Mutating a minibinder against an Entamoeba TLDc domain-containing protein

The target is a TLDc domain-containing protein from Entamoeba, possibly a single domain of it: MGKVHSFPLRKDPFSQLLQWSELTTSQLVFDSDTDGEDQDRFLQCILKKENLYVIVIDEFDTIFGIYLHYPLMSPFKYPRDPQHFIFSMKKKNKQEFIRFLPKQTSLNKSLKGVNNNKNCLFICGDDSVCIWNSRYKKSYIWEPMRVYEMKENKEINGTEYPNLHNLFSIQRIIVIQMK

The starting minibinder: MSRARYRVTRRVSETENYTVTTTTYTNLDTGEEDTLRLLQLTAAGRERRRRFRRERGLDPDADDDVIFLFSRRRR

In silico complex, binder last:
């Protein structure tokens, strides 16, 4: 049996995203650096699209997010999504790829916008993750183990702010559609 | 077959906000294609990023971050 020579591709976090989704093609659908952080723009870019990675980079260069298998058909209502999960890709100085599956009681708690609060871009996991427009500064992660199979908050972003309850500002949001 | 042979092709295209460099690696033995797209901001994209980052109190001239999109197509 011959040896398959792997040519040097730059290793990047998106290889793991291909593997977790079991899909092979990626496309950029949103980038807060070029689209801004308005809730309406964000929701407009992601509505009715399946197989989305919503990737958050915070002010500490921590990288985490949520995978949505089923599309968000209404901006303010959770879809039922048995295949969604949250994940971490980088905590502080360490690249580490971990995903956390939703509890069976939480399959309808993936991601939605918030109807009467345009300063919140979206919430995940029954508001255990709340991502605010950076003009209001602080997003948070609070008790995601209520929704996801995991032990503690810091498994998502590695925060060392016990007195701040995992508060952080967003550096960039990127949404990738898989196909 | 005891060795893999690859064809490497590269194309550059441009959108309003990104210059896209697409590199495709084709395994000549299997027909499998790996495509890497490197998205770099255009001048217009950098101006948008600068404006949005200023609004957020972030460094508008921070290091260029590039986006890599990887695709694999099997035959």
């Amino acid at each position: 049996m011959g040896k398959v020579h792997s040519f040097p591709l730059r290793k990047d976090p998106f290889s793991q995203l291909l593997q977790w989704s079991e899909l092979t093609t990626s496309q950029l659908v949103f980038d807060s650096d070029t689209d801004g952080e308005d809730q309406d723009r964000f929701l407009q870019c992601i509505l009715k699209k399946e197989n989305l990675y919503v990737i958050v980079i915070d002010e500490f260069d921590t990288i985490f997010g949520i995978y949505l298998h089923y599309p968000l058909m209404s901006p303010f209502k959770y879809p039922r999504d048995p295949q969604h999960f949250i994940f971490s890709m980088k905590k502080k100085n360490k690249q580490e790829f971990i995903r956390f599956l939703p509890k069976q009681t939480s399959l309808n708690k993936s991601l939605k916008g918030v109807n009467n609060n345009k300063n919140c871009l979206f919430i995940c996991g029954d508001d255990s993750v709340c991502i605010w427009n950076s003009r209001y500064k602080k997003s948070y992660i609070w008790e995601p183990m209520r929704v996801y199979e995991m032990k503690e908050n810091k498994e998502i972003n590695g925060t060392e702010y016990p007195n701040l309850h995992n508060l952080f500002s967003i550096q960039r949001i990127i949404v990738i559609q898989m196909k | 077959m005891s060795r893999a042979r690859y064809r490497v092709t590269r194309r550059v295209s441009e959108t309003e906000n990104y210059t896209v460099t697409t590199t495709t690696y084709t395994n000549l033995d299997t027909g499998e294609e790996d495509t890497l797209r490197l998205l770099q901001l255009t001048a217009a994209g950098r101006e948008r990023r600068r404006r949005f980052r200023r609004e957020r109190g972030l460094d508008p001239d921070a290091d260029d971050d590039v986006i890599f999109l990887f695709s694999r197509r099997r035959r």

All structures and binding effects described here are computational predictions, not measurements.

1. R53N with I67W gives a much poorer predicted binder than the starting design, with no reliable pose. In the starting design, R53 on the binder's helix forms a salt bridge with target D33, and loop residue I67 rests against target L28, R172 and I174. Asparagine gives up the charge and tryptophan may be too bulky, but either mutation could be responsible.

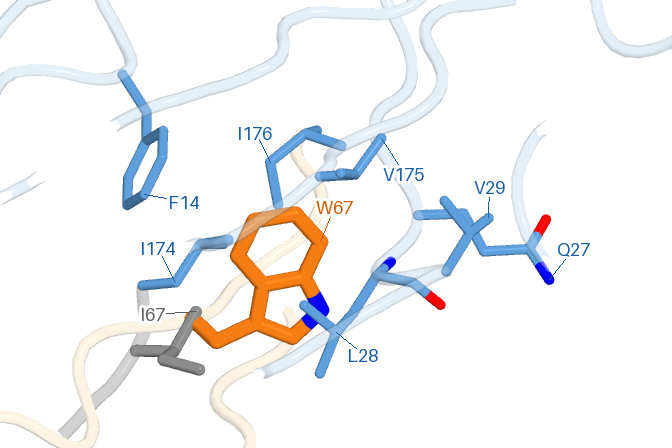
I67W near target F14, L28 and I174, with the variant overlaid on the earlier pose, the old side chain in gray, the new one in orange and target residues in blue. Each close-up shows one of several predicted models, with close polar atoms joined by dashes; the text follows the consensus of the predictions, so the two can differ.

2. R53K with R72H is strongly disfavored by the calculation and yields no dependable complex. Lysine keeps the charge that R53 offers target D33, though with less reach. R72, on the binder's fourth strand, pairs with target T24 through its backbone, which histidine could in principle also do. The old contacts do not readily explain so large a loss.

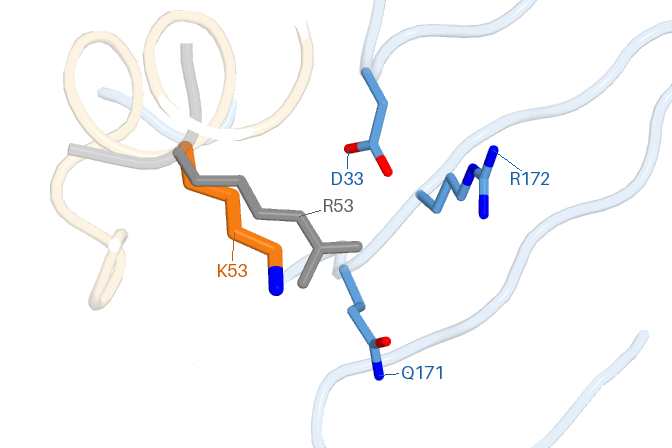
R53K near target D33, Q171 and R172, with the variant overlaid on the earlier pose.

3. D65E leaves predicted binding about the same. D65, in a binder loop, only grazes target Q171 and R172. The glutamate makes a backbone hydrogen bond to R172 but sits near the binder's own negative D61, and the pose shifts, taking binder Y6 off target F7. Gains and losses seem to cancel, and the starting design stays.

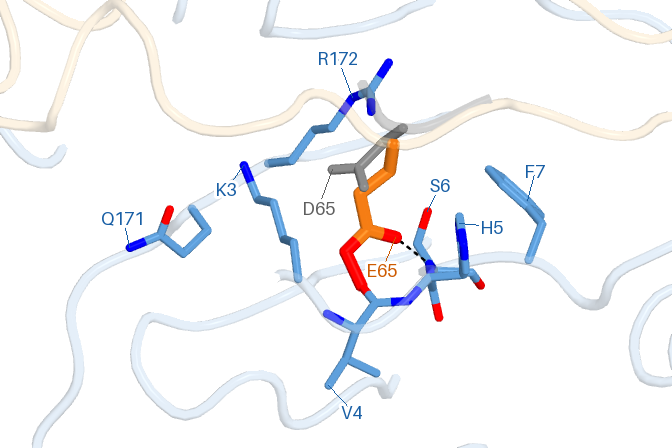
D65E with target F7, Q171 and R172.

4. S2Y, G45Y, L58S and F70S together make a much poorer predicted binder, which the model cannot place with confidence. Binder S2 has no stable contact, and helix residue G45 just brushes target T34. Loop residue L58 leans on target Q171, and F70, on the fourth strand, on target L18. The serines remove nonpolar surface and a tyrosine at 45 could crowd the interface, but these effects cannot be separated.

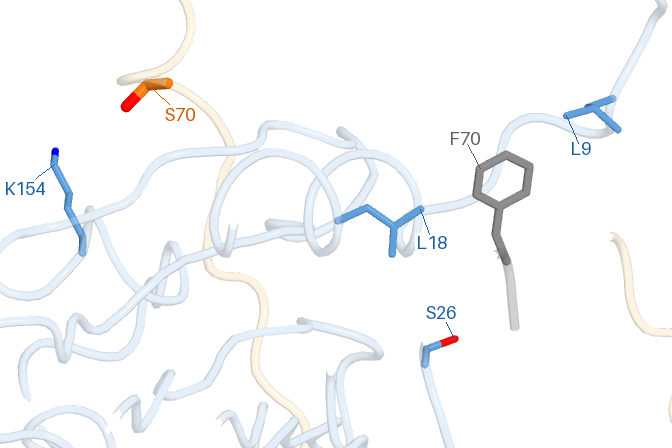
F70S near target L9, L18 and S26, with the variant overlaid on the earlier pose.

5. The calculation disfavors I67M with F70L. Of the target residues that I67 covers, methionine keeps L28 and lets go of R172 and I174. Leucine at 70 only skims target L18 and its neighbors, and loses the backbone hydrogen bond to target S26. The pose shifts too. Both replacements are hydrophobic, so shape probably matters here as well as greasiness.

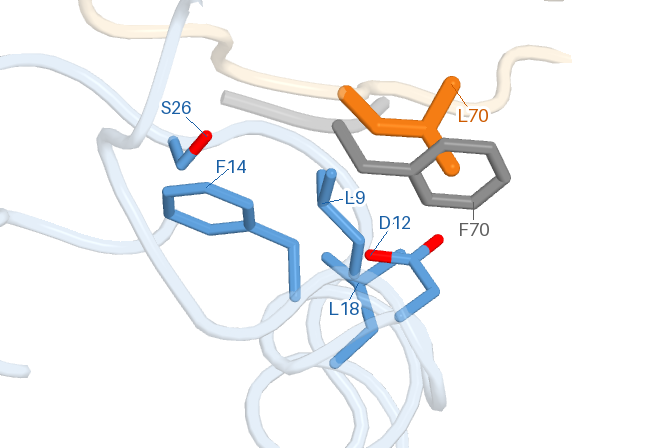
F70L with target D12, F14, L18 and S26.

6. E55R with D65M gives a better predicted binder and becomes the best design so far. Helix position 55 hardly meets target R135 before or after. M65, however, reaches target I57 and makes a backbone hydrogen bond to target R172. A flexible nonpolar side chain plausibly suits that isoleucine better than a carboxylate does. The gain comes even though binder R53 and R56 lose their salt bridges to target D33 in this model.

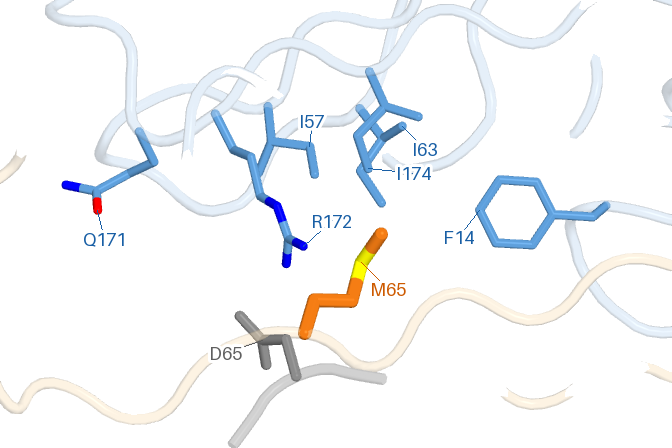
D65M with target F14, I57, I63 and R172.

7. M65E is a poorer predicted binder than the best design so far. Glutamate keeps the backbone bond to target R172, but loses the contact with target I57 and again lies near binder D61. Since R55 is still present, this points to the methionine side chain as a real contributor in trial 6, and M65 is retained.

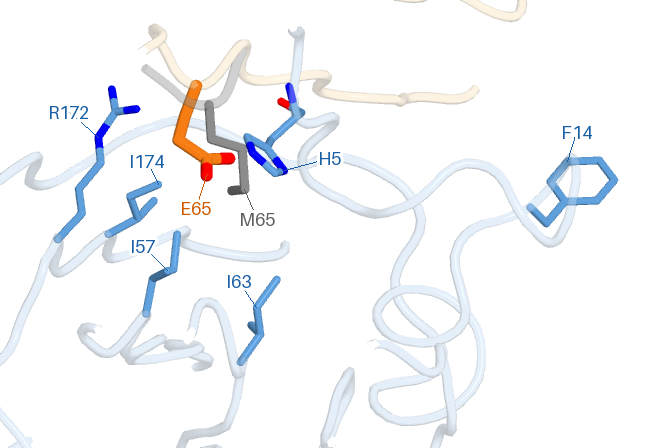
M65E with target F14, I57 and R172.

8. F70Y is strongly favored by the calculation and is carried forward. In the preceding best design, F70 holds only a backbone hydrogen bond to target S26. Tyrosine settles against target F7, L9, F14, S15 and L18, hydrogen-bonds to D12, and adds backbone-to-backbone pairing with S26. The added hydroxyl likely anchors the ring at the polar edge of this largely hydrophobic patch. Binder Y6 and Y25 also gain contacts near the target's N-terminus.

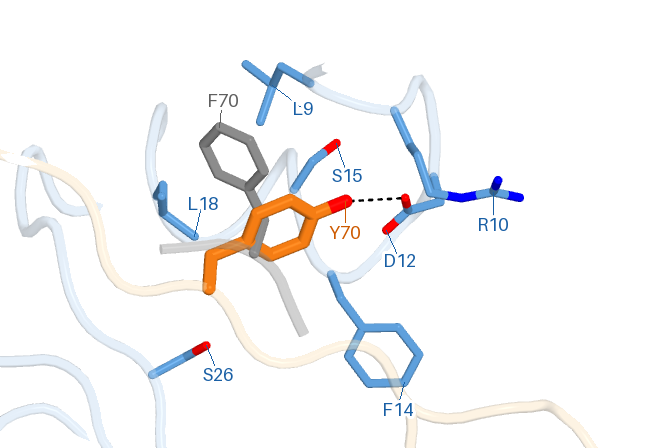
F70Y with target L9, D12, F14, S15, L18 and S26.

9. With R3K and Y18R, the design becomes a much poorer predicted binder. Near the binder's N-terminus, lysine loses the contact R3 has with target V4. On the second strand, Y18 lies on target L28 and T34 and hydrogen-bonds to D31 and T34. Arginine stays on L28 and forms a salt bridge with D31, but brings its charge close to target R172. That repulsion and the missing ring may outweigh the new bridge, though R3K could share the blame.

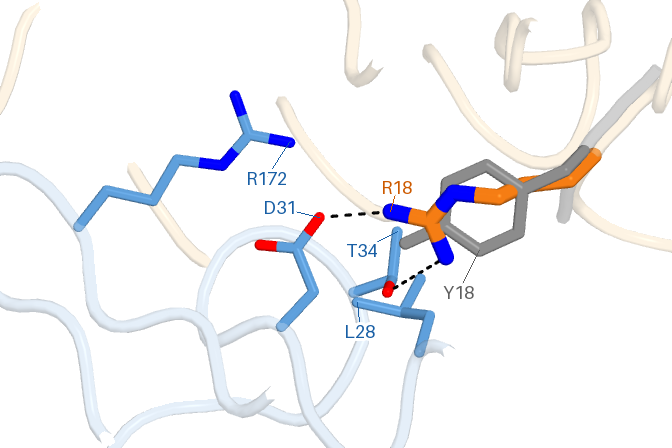
Y18R with target L28, D31, T34 and R172.

10. R72K makes no real difference to predicted binding and is not kept. The side chain trades contact with target F7 for L18, while the backbone bonds to target T24 persist. This strand position seems to work mainly through its main chain.

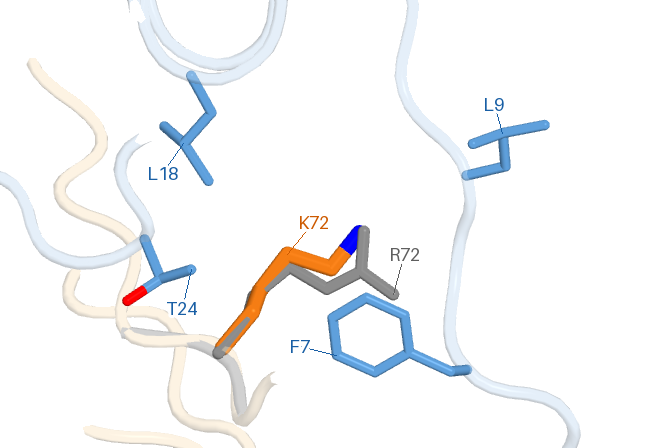
R72K with target F7, L18 and T24.

11. F52S is heavily disfavored by the calculation. From the binder's helix, F52 lies across target T34, D35 and G36. Serine makes a hydrogen bond to the backbone of target S32 but no longer covers that stretch, and binder Y18 also loses its packing on T34. Serine is probably too short to hold this part of the interface.

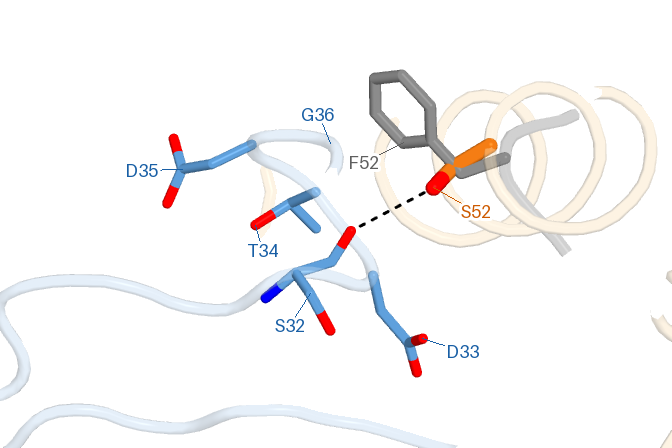
F52S with target S32, T34, D35 and G36.

12. E32D, F52N, F68K and S71Q together give a better predicted binder, which takes over as the best design so far. Binder position 32, on the third strand, has no lasting target contact either way. N52 stays against target G36 and hydrogen-bonds to the backbone of D33 and T34, so a ring is not required there; an amide can apparently engage the stretch that serine leaves bare. On the fourth strand, K68 rests on target F14 as the phenylalanine does, and Q71 lies against target T25 in place of serine's hydrogen bond. No one mutation can be credited.

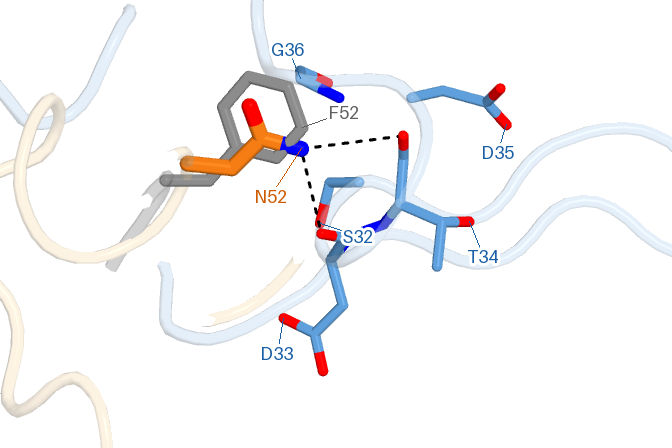
F52N with target D33, T34, D35 and G36.

13. The calculation is indifferent to Y25F, R56D, Q71R and R72F combined, so none is adopted. On the second strand, F25 largely loses the tyrosine's hold on target H5 and F7. On the helix, D56 gives up salt bridges to target D33 and E37 and faces E37 with a like charge, but pairs its backbone with target R135. R71 stays on target T25, and F72 keeps the backbone pairing with target T24 while adding L9. Binder K68 also gains a salt bridge to target D12. Such gains may offset the charge reversal, so R56 does not look indispensable.

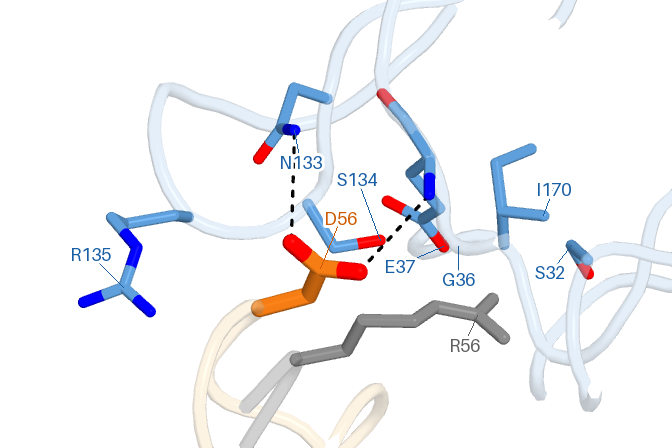
R56D with target G36, E37, S134 and R135.

14. N17H, T35F, R56W and Y70T produce a far poorer predicted binder with no trustworthy pose. Loop residue N17 contacts target T34, while T35, on the third strand, scarcely reaches target F7. Tryptophan removes the positive charge that R56 presents to target D33 and E37, and threonine removes the Y70 ring from target F14 and L18. Losing the tyrosine is a likely contributor, but it is not tested alone here.

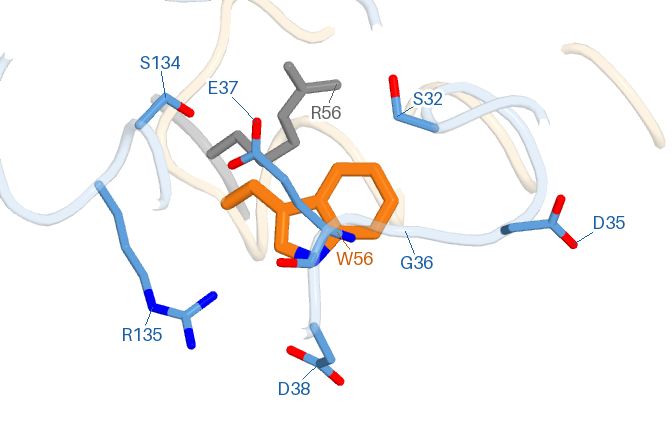
R56W near target D35, G36, E37 and R135, with the variant overlaid on the earlier pose.

15. Y70F with Q71S is disfavored by the calculation. Phenylalanine still lies on target F14, S15 and L18, but loses the hydrogen bond to D12 and the backbone-to-backbone pairing with S26. S71 leaves target T25 and bonds to the backbone of S26. Both positions change, yet the result agrees with trial 8 in suggesting that the hydroxyl matters.

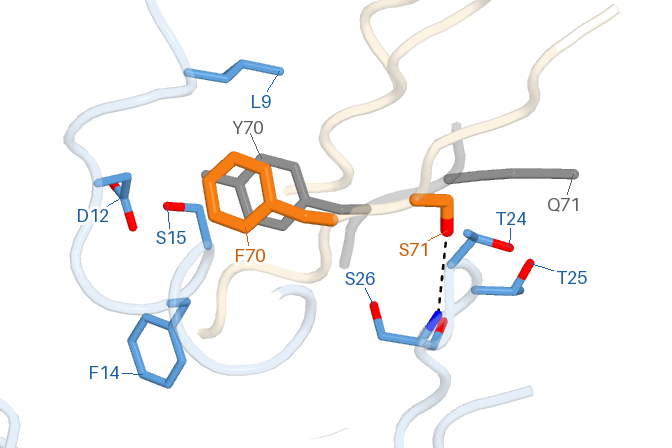
Y70F and Q71S with target D12, F14, T25 and S26.

16. Y70A also gives a poorer predicted binder. Alanine preserves the backbone bonds to target S26 and still touches L18, but no longer reaches D12, F14 or S15. Strand pairing thus survives without the ring, and the drop most likely reflects the tyrosine side chain's own contribution.

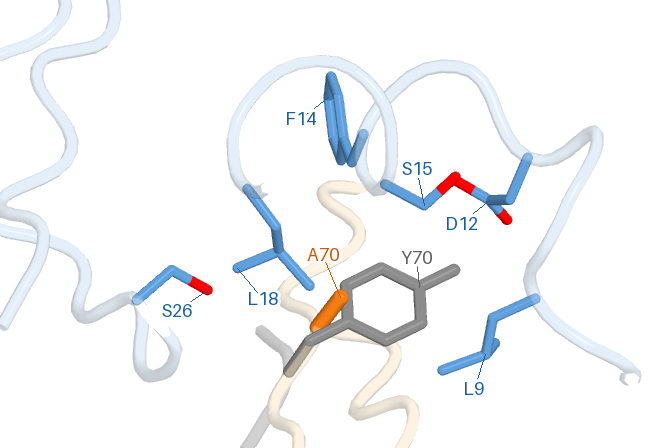
Y70A with target D12, F14, S15, L18 and S26.

17. R49Q, R55A, R56I and R72E are strongly disfavored as a set, and the binder is modelled in a different pose. Helix residues R49 and R56 give up their salt bridges to target D33 and, for R56, E37. Instead Q49 meets target W142, A55 meets W132, and I56 lies among V114, I123, D127, C130 and W132. E72 loses the pairing with target T24. Stripping so much positive charge plausibly frees the helix from the acidic patch, and the new contacts do not make up for it.

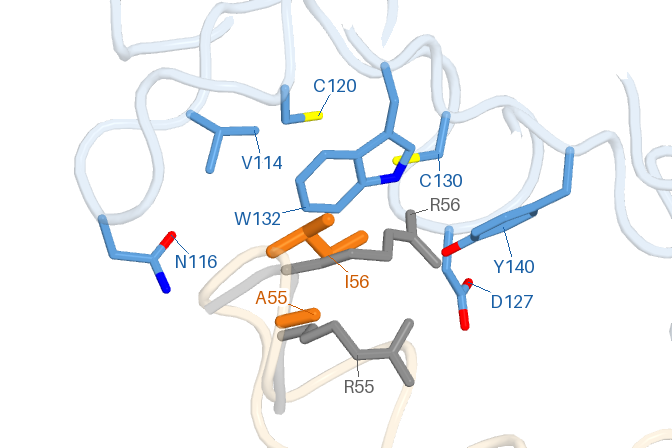
R56I and R55A near target V114, D127, C130 and W132, with the old binder overlaid on the new pose.

The best design overall is that of trial 12, carrying E32D, F52N, E55R, D65M, F68K, F70Y and S71Q. It is a far better predicted binder than the start, and its interface is modelled with confidence.

Its sequence: MSRARYRVTRRVSETENYTVTTTTYTNLDTGDEDTLRLLQLTAAGRERRRRNRRRRGLDPDADDMVIKLYQRRRR

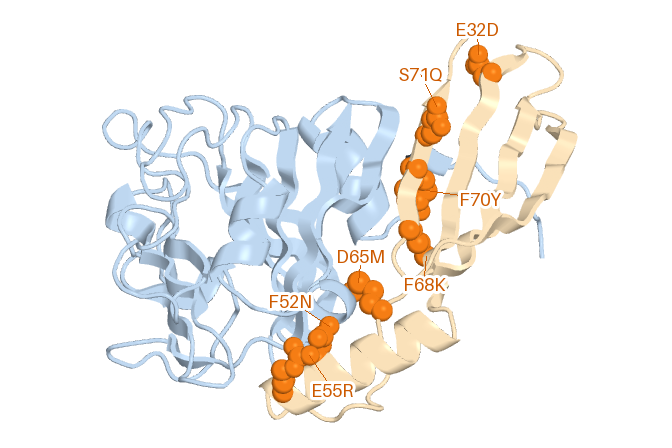
The final complex, with the target in pale blue, the binder in pale orange and the side chains that differ from the start as orange spheres.

For this target, the predictions favor a binder strand that pairs with the backbone of target T24 and S26. The clearest side-chain preference is tyrosine at binder position 70, covering target F14, S15 and L18 and hydrogen-bonding to D12; phenylalanine and alanine both do less well. Position 72 tolerates lysine and apparently phenylalanine. In the preceding loop, methionine at 65 is favored over an acidic residue beside target I57, and the best design keeps I67 on target L28 and I174, and Y18 on target L28, D31 and T34.

On the helix, the predictions favor a residue at 52 that can engage target T34 and G36, such as phenylalanine or, alongside its companion mutations, asparagine, but not serine. Arginines at 49, 53 and 56 face the acidic target D33 and E37, although not every salt bridge appears necessary. On the less certain evidence of combined mutations, it is best to avoid replacing R53, removing several helix arginines at once, or putting arginine at 18 beside target R172.